Substitutions in a nanobody directed at a Rha family transcriptional regulator

The target was a Rha family transcriptional regulator from Comamonadaceae, or possibly one domain of it: MNAQATQIIRALGGSSAAARLFGIAVPSVTKWKKSGIPRPRMMFLELARPDLLVDIDINAATSKAEAPAVQDVAHA

The starting nanobody, numbered sequentially along its chain, was: QVQLVESGGRLVQTGGSLRLSCAASGDLRSFRPLGWFRQAPGKEREFVAAIEGSDDINYYADSVAGRFTISRDNAKNTVALQMNSLKPEDTAIYYCAAKLRHKKSRPAGYWGQGTQVTVSS

Folding the sequences together gives this model.
Amino acid sequence: MNAQATQIIRALGGSSAAARLFGIAVPSVTKWKKSGIPRPRMMFLELARPDLLVDIDINAATSKAEAPAVQDVAHA
Amino acid sequence: QVQLVESGGRLVQTGGSLRLSCAASGDLRSFRPLGWFRQAPGKEREFVAAIEGSDDINYYADSVAGRFTISRDNAKNTVALQMNSLKPEDTAIYYCAAKLRHKKSRPAGYWGQGTQVTVSS
């Protein structure tokens, strides 16, 4: 359970709203509530929606994927 | 305060290549992350690519992976987007965006004015 990621997803309007924003499946967003938001999605939010991140520990909200060389889950 | 200026957008043929550049008014290392977004007419702005400052960690949207490369040039204080194998669906205004480096608190995001890329059939 990642409380910081969950807070961000709630602020975006829930899993369905976040999925629409990122153009991805809802189950992918639901997974982020457990494992954190992938770095490319966090980079997008840092650039496009800094208002949602004011009280957020960004490192804590970001996925800790065991060995990410590149996070290829981002798409438009 | 901080200014980002994109350049390099133009008309190119399908299959062609194009290199976009983003110049920052401050030290490039002060930004984490730096990235490119694009917006086609009638569509929402979409993520293209981003790079972490000091770590050179790169991320790409699925639609451009393998075709586009983001890179940093510390000597020129620029971030570049090399676009190969261009398709008509890559037509858009491309925006450079950056966030000032922060450990935990108030992020500040900056956007350039955009550069038009048009890919013809």

None of these binders was made or assayed; all structures and effects on binding are predictions.

The first trial introduced P33S into CDR1 of the starting nanobody, which served as the initial template. With this substitution, affinity for the target was expected to decrease. Serine is more flexible and more polar than proline, but neither version could be placed reliably on the target, so no contact explained the difference.

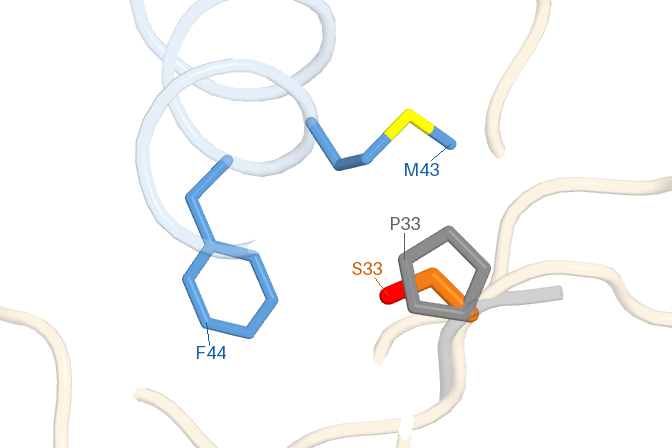
P33S near target Met43 and Phe44, with the old binder laid onto the new pose, the old side chain in gray, the new one in orange and target residues in blue. In every panel, a dashed line is a polar contact in that particular model; the text follows the consensus of the predictions, so the two can differ.

Taken on its own, the next substitution, Y59W in CDR2, appeared neutral for predicted binding. Tryptophan offered a larger aromatic face than tyrosine, yet the binding mode remained uncertain, and the template was kept.

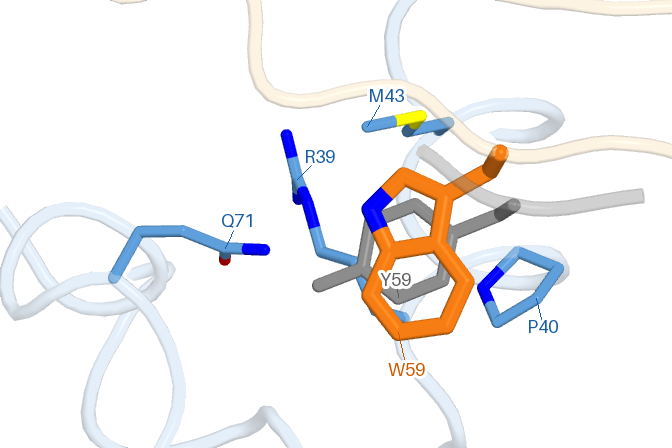
Y59W with target Arg39, Pro40, Met43 and Gln71.

At the same position, Y59L was predicted to leave the nanobody holding the target about as tightly as before. Leucine removed both the ring and the hydroxyl group, and was not adopted. With the orientation still unresolved, neither trial said much about what position 59 would need in a defined interface.

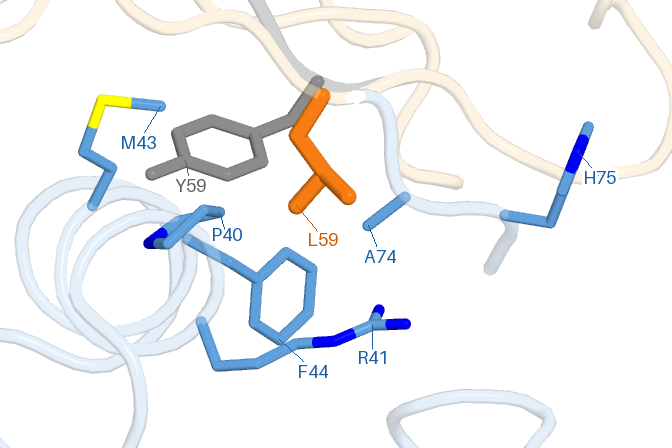
Y59L with target Pro40, Arg41, Met43, Phe44, Ala74 and His75, the old binder laid onto the new pose.

After P33K, which placed a long, positively charged side chain in CDR1, modelled binding deteriorated. Again there was no dependable arrangement of the two proteins from which to read a cause. Pro33 stayed in the template.

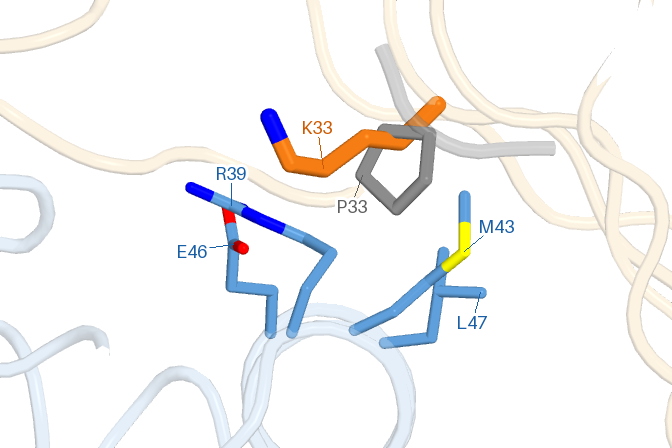
P33K with target Arg39, Met43, Glu46 and Leu47.

The computed effect of G109R, in CDR3, was strongly favorable. A credible binding mode emerged where the glycine version had none. Arg109 lay against target Leu47 and Pro50 and formed a hydrogen bond to the backbone of Leu47. Arginine combines a long hydrocarbon stem with a hydrogen-bond-donating tip, so it can cover nonpolar side chains while reaching a backbone carbonyl. That pairing probably helped fix the nanobody on this helical part of the target. The variant became the template.

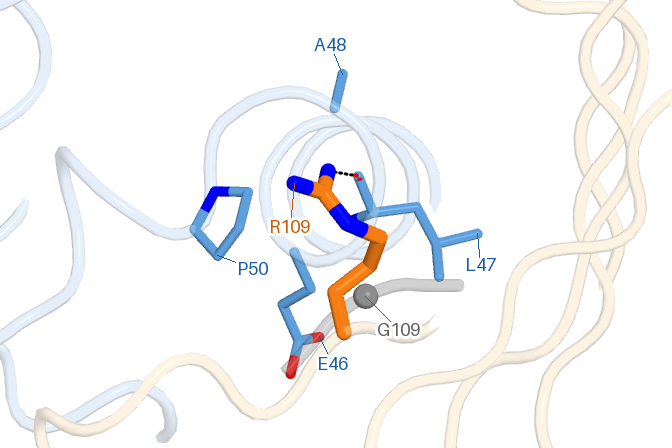
G109R with target Glu46, Leu47, Ala48 and Pro50.

With S105R, also in CDR3, affinity was expected to stay roughly where it was. Ser105 had only grazed target Val54 and Asp55, and Arg105 made no lasting contact. Although an acidic residue had been nearby, no salt bridge resulted, which suggested that the position lay too far toward the edge of the interface to exploit it. The serine was retained.

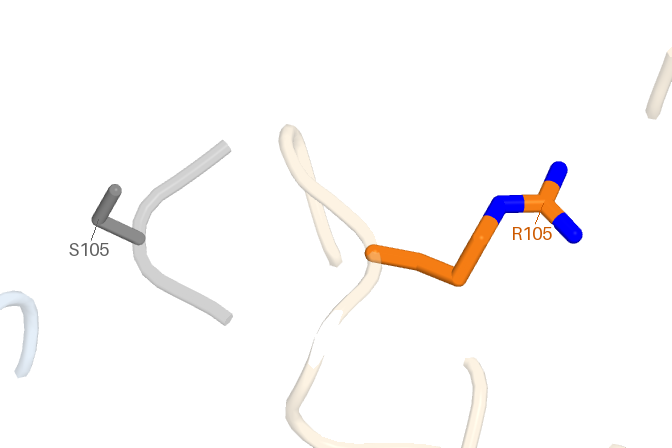
S105R, the old binder laid onto the new pose, with no target residue close enough to be drawn.

The substitution I57S, in CDR2, appeared to disfavor binding in the model. Ile57 had rested against target Met43, whereas the smaller, polar serine hardly reached it. The binder's Ala50 also lost its contact with Met43, and a new one between binder Ala65 and target His75 evidently did not compensate. The likely cost was poorer nonpolar coverage of the methionine. Ile57 was kept.

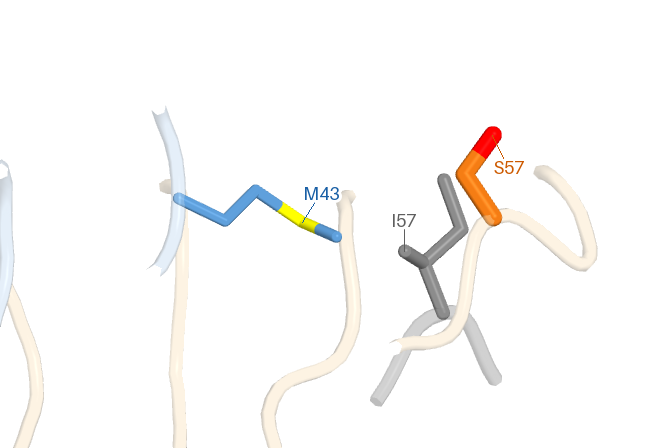
I57S with target Met43.

S105T was predicted to make the nanobody stick to the target much as before. Threonine added a methyl group while keeping a hydroxyl, but the faint contacts of Ser105 with target Val54 and Asp55 gave way to nothing persistent. Like the arginine result, this pointed to a peripheral position, and the template was unchanged.

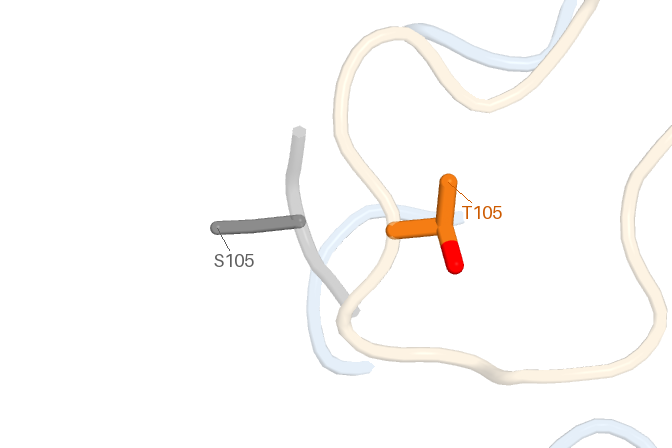
S105T, the old binder laid onto the new pose, with no target residue close enough to be drawn.

Following L34P, in CDR1, predicted binding deteriorated sharply. Leu34 had merely brushed target Leu47, yet with proline the nanobody no longer had a reliable placement at all. So slight a contact could hardly account for this. Proline lacks an amide hydrogen and restricts the backbone, so it may have distorted the structure supporting the binding loops. The substitution was discarded.

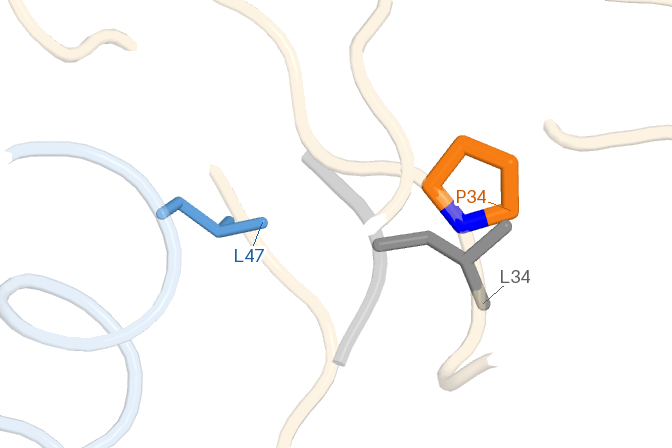
L34P with target Leu47, the variant laid onto the earlier design's pose.

The effect of E52D, in CDR2, on modelled binding was favorable. Glu52 had formed a salt bridge with target Arg39 and lain against Met43. Asp52 preserved both interactions and also fitted closely against Arg39. Being one methylene shorter, aspartate may have held the same charge in a snugger position with less flexibility to lose. E52D joined G109R in the template.

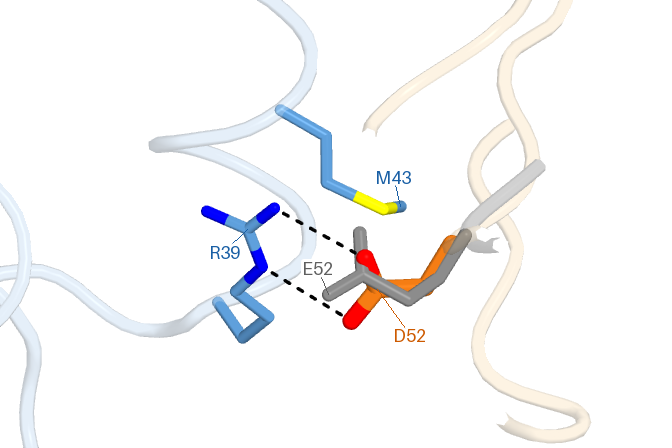
E52D with target Arg39 and Met43.

When I57S was tried on this template, affinity was expected to fall. Ile57 now covered target Arg39, Pro40 and Met43, and Ser57 maintained contact with none of them. The binder's Asp52 also lost its close fit against Arg39. The isoleucine thus seemed both to supply nonpolar surface and to support the fit of its neighbor, and it was retained.

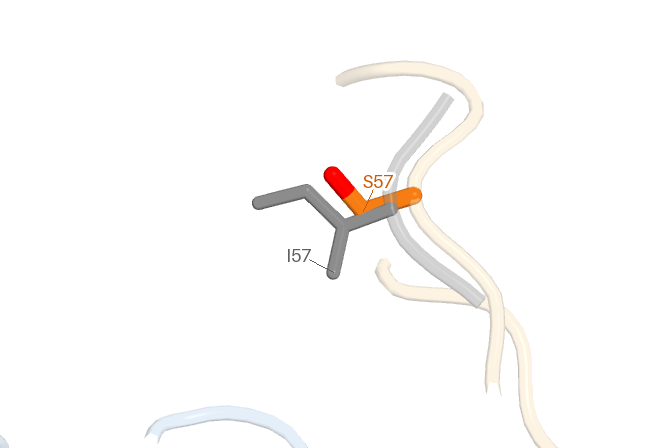
I57S, the old binder laid onto the new pose, with no target residue close enough to be drawn.

Considered alone, I57Y appeared to disfavor predicted binding strongly. Despite its size, Tyr57 made only a glancing contact with target Met43 and gave up those with Arg39 and Pro40. Together with the serine trials, this suggested that shape mattered here: a compact, branched side chain fitted where a small polar one fell short and a long, flat ring could not settle. The template stood.

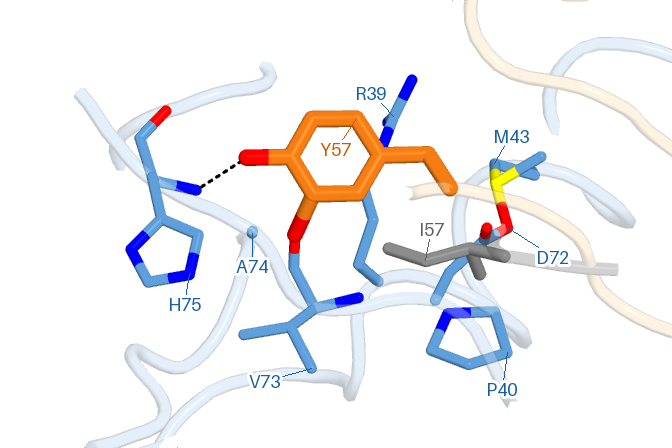
I57Y with target Arg39, Pro40, Met43, Asp72, Val73, Ala74 and His75.

In CDR3, K99D was predicted to make the nanobody hold the target far less tightly. Lys99 had lain along target Glu46 and formed a salt bridge with it. Asp99 instead put a negative charge close to that carboxylate, and binder Ala50 lost its contact with target Met43. Turning an attraction into a repulsion was the probable cause, although the trial could not separate the loss of the lysine from the arrival of the acid. Lys99 remained.

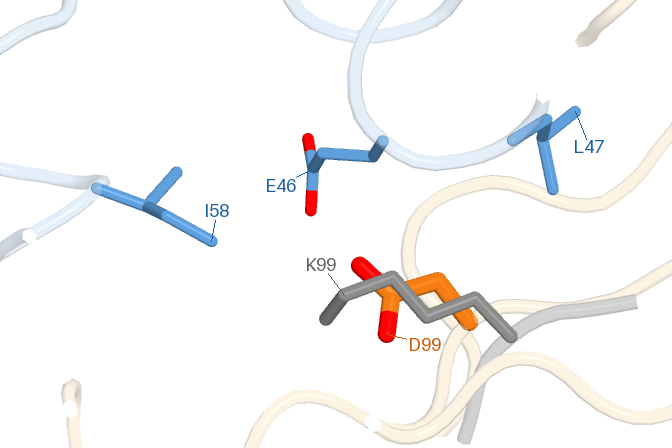
K99D with target Glu46, Leu47 and Ile58.

After P33S was applied to the template carrying G109R and E52D, computed binding improved. Pro33 had lain against target Met43, Glu46 and Leu47. Ser33 kept the contacts with Met43 and Leu47 and formed a hydrogen bond to Glu46, which proline could not donate. The adjacent binder residue, Arg32, gained a backbone hydrogen bond to target Arg39 and came to rest against Glu46 and Ile58. In exchange, binder Asp52 lost its close fit against Arg39 and Met43, and Lys99 its salt bridge with Glu46.

Removing the proline may have let CDR1 settle onto the target. The same substitution had been unfavorable in the starting nanobody, so its benefit seemed to depend on an interface already being in place. This variant became the template.

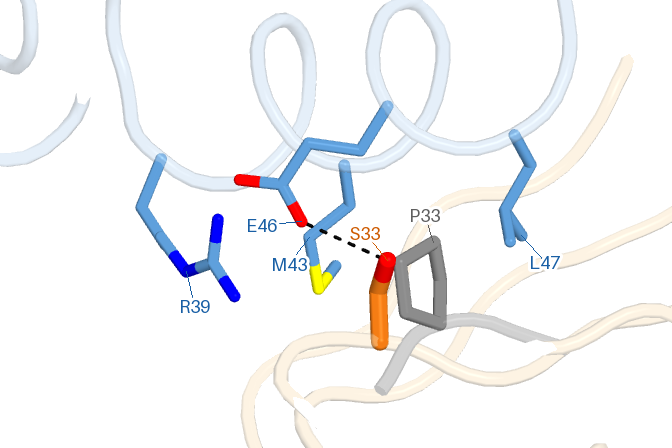
P33S with target Arg39, Met43, Glu46 and Leu47.

The predicted effect of I57S in this setting was detrimental. Ile57 had been seated against target Arg39 and Pro40, while Ser57 only skimmed Arg39 and Met43. The isoleucine's partners had shifted from one template to the next, but serine had never matched it, presumably for lack of nonpolar bulk. The substitution was not carried forward.

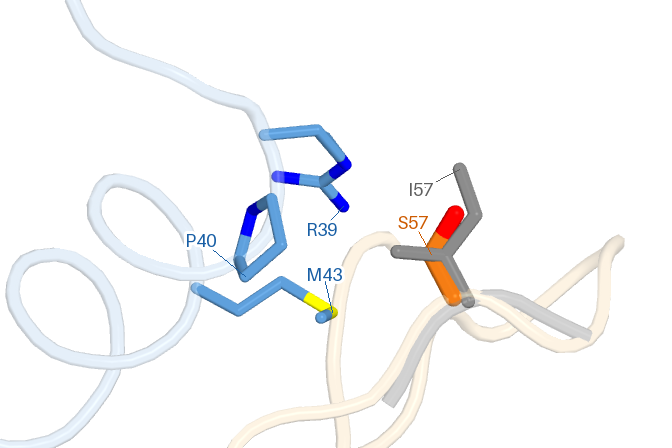
I57S with target Arg39, Pro40 and Met43.

With R32V, in CDR1, affinity was expected to drop steeply. Val32 preserved the backbone hydrogen bond to target Arg39 and the contact with Glu46. It lacked, however, the arginine's contact with target Ile58 and its hydrogen bond to Asn59, and binder Ala50 parted from target Met43. The value of Arg32 therefore seemed to lie largely in its reach and polar tip, neither of which valine could supply. The arginine was kept.

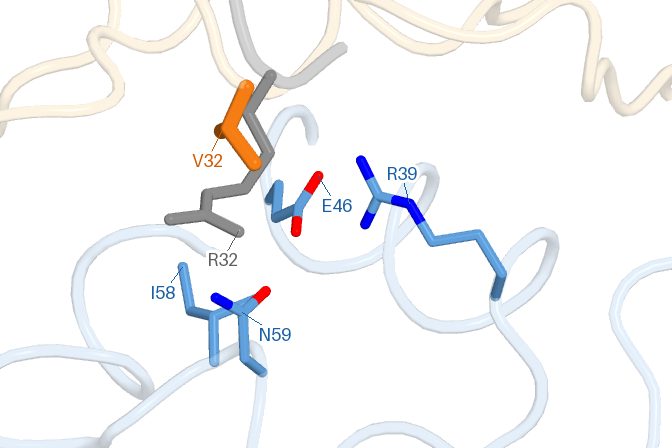
R32V with target Arg39, Glu46, Ile58 and Asn59.

By itself, N58S in CDR2 appeared to be neutral for modelled binding. The binder's Asn58 and Ser58 were both in only marginal contact with target Pro40 and Met43. Exchanging one small polar residue for another left little to gain or lose there, and the template was retained.

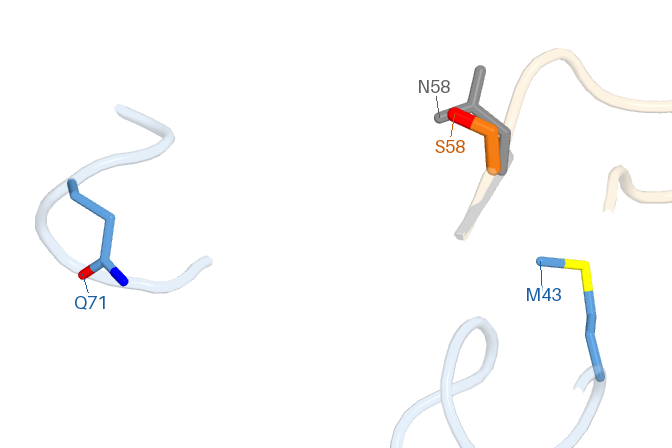
N58S with target Met43 and Gln71.

The best design combined G109R, E52D and P33S. It had a well-defined modelled interface and was predicted to bind far better than the starting nanobody. Its sequence was: QVQLVESGGRLVQTGGSLRLSCAASGDLRSFRSLGWFRQAPGKEREFVAAIDGSDDINYYADSVAGRFTISRDNAKNTVALQMNSLKPEDTAIYYCAAKLRHKKSRPARYWGQGTQVTVSS

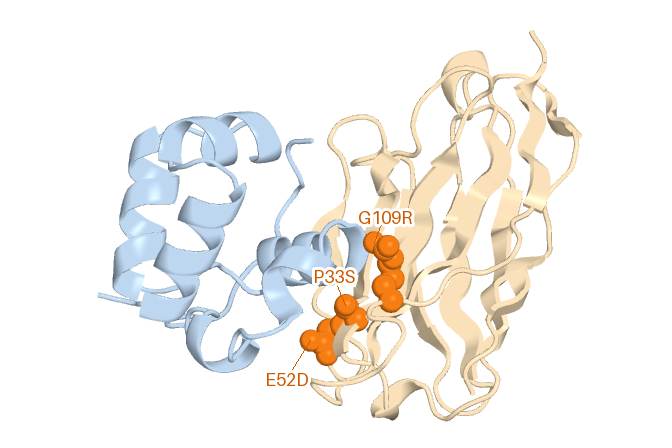
The whole final complex, with the target in pale blue, the binder in pale orange and the side chains that differ from the start as orange spheres.

The predictions favored a binder that covered the target's helical surface from Arg39 to Pro50 and reached across to Ile58 and Asn59. Long side chains able to combine nonpolar contact with hydrogen bonding were preferred at two binder positions: Arg109, against target Leu47 and Pro50, and Arg32, extending to target Ile58 and Asn59. The target's Arg39 was best met by a short acid at binder position 52. Its Glu46 suited a small hydrogen-bond donor at position 33, once the interface was established, with lysine alongside at 99. Position 57 called for a compact, branched hydrophobe against target Arg39 and Pro40.

Other binder residues completed the modelled surface: Ala50 on target Met43, Ala108 on Pro50, and the framework residues Phe37 on Leu47 and Ala48 and Phe47 on Phe44. The binder's Tyr59 lay against target Pro40, Arg41 and Phe44 and formed a hydrogen bond to Arg41. None of these was varied in a defined complex, so their requirements remained open. Binder positions 58 and 105 tolerated the substitutions tried but gained nothing from them. The predictions argued against serine or tyrosine at 57 and, above all, against an acid at 99 facing target Glu46, a short hydrophobe at 32 and proline at 34.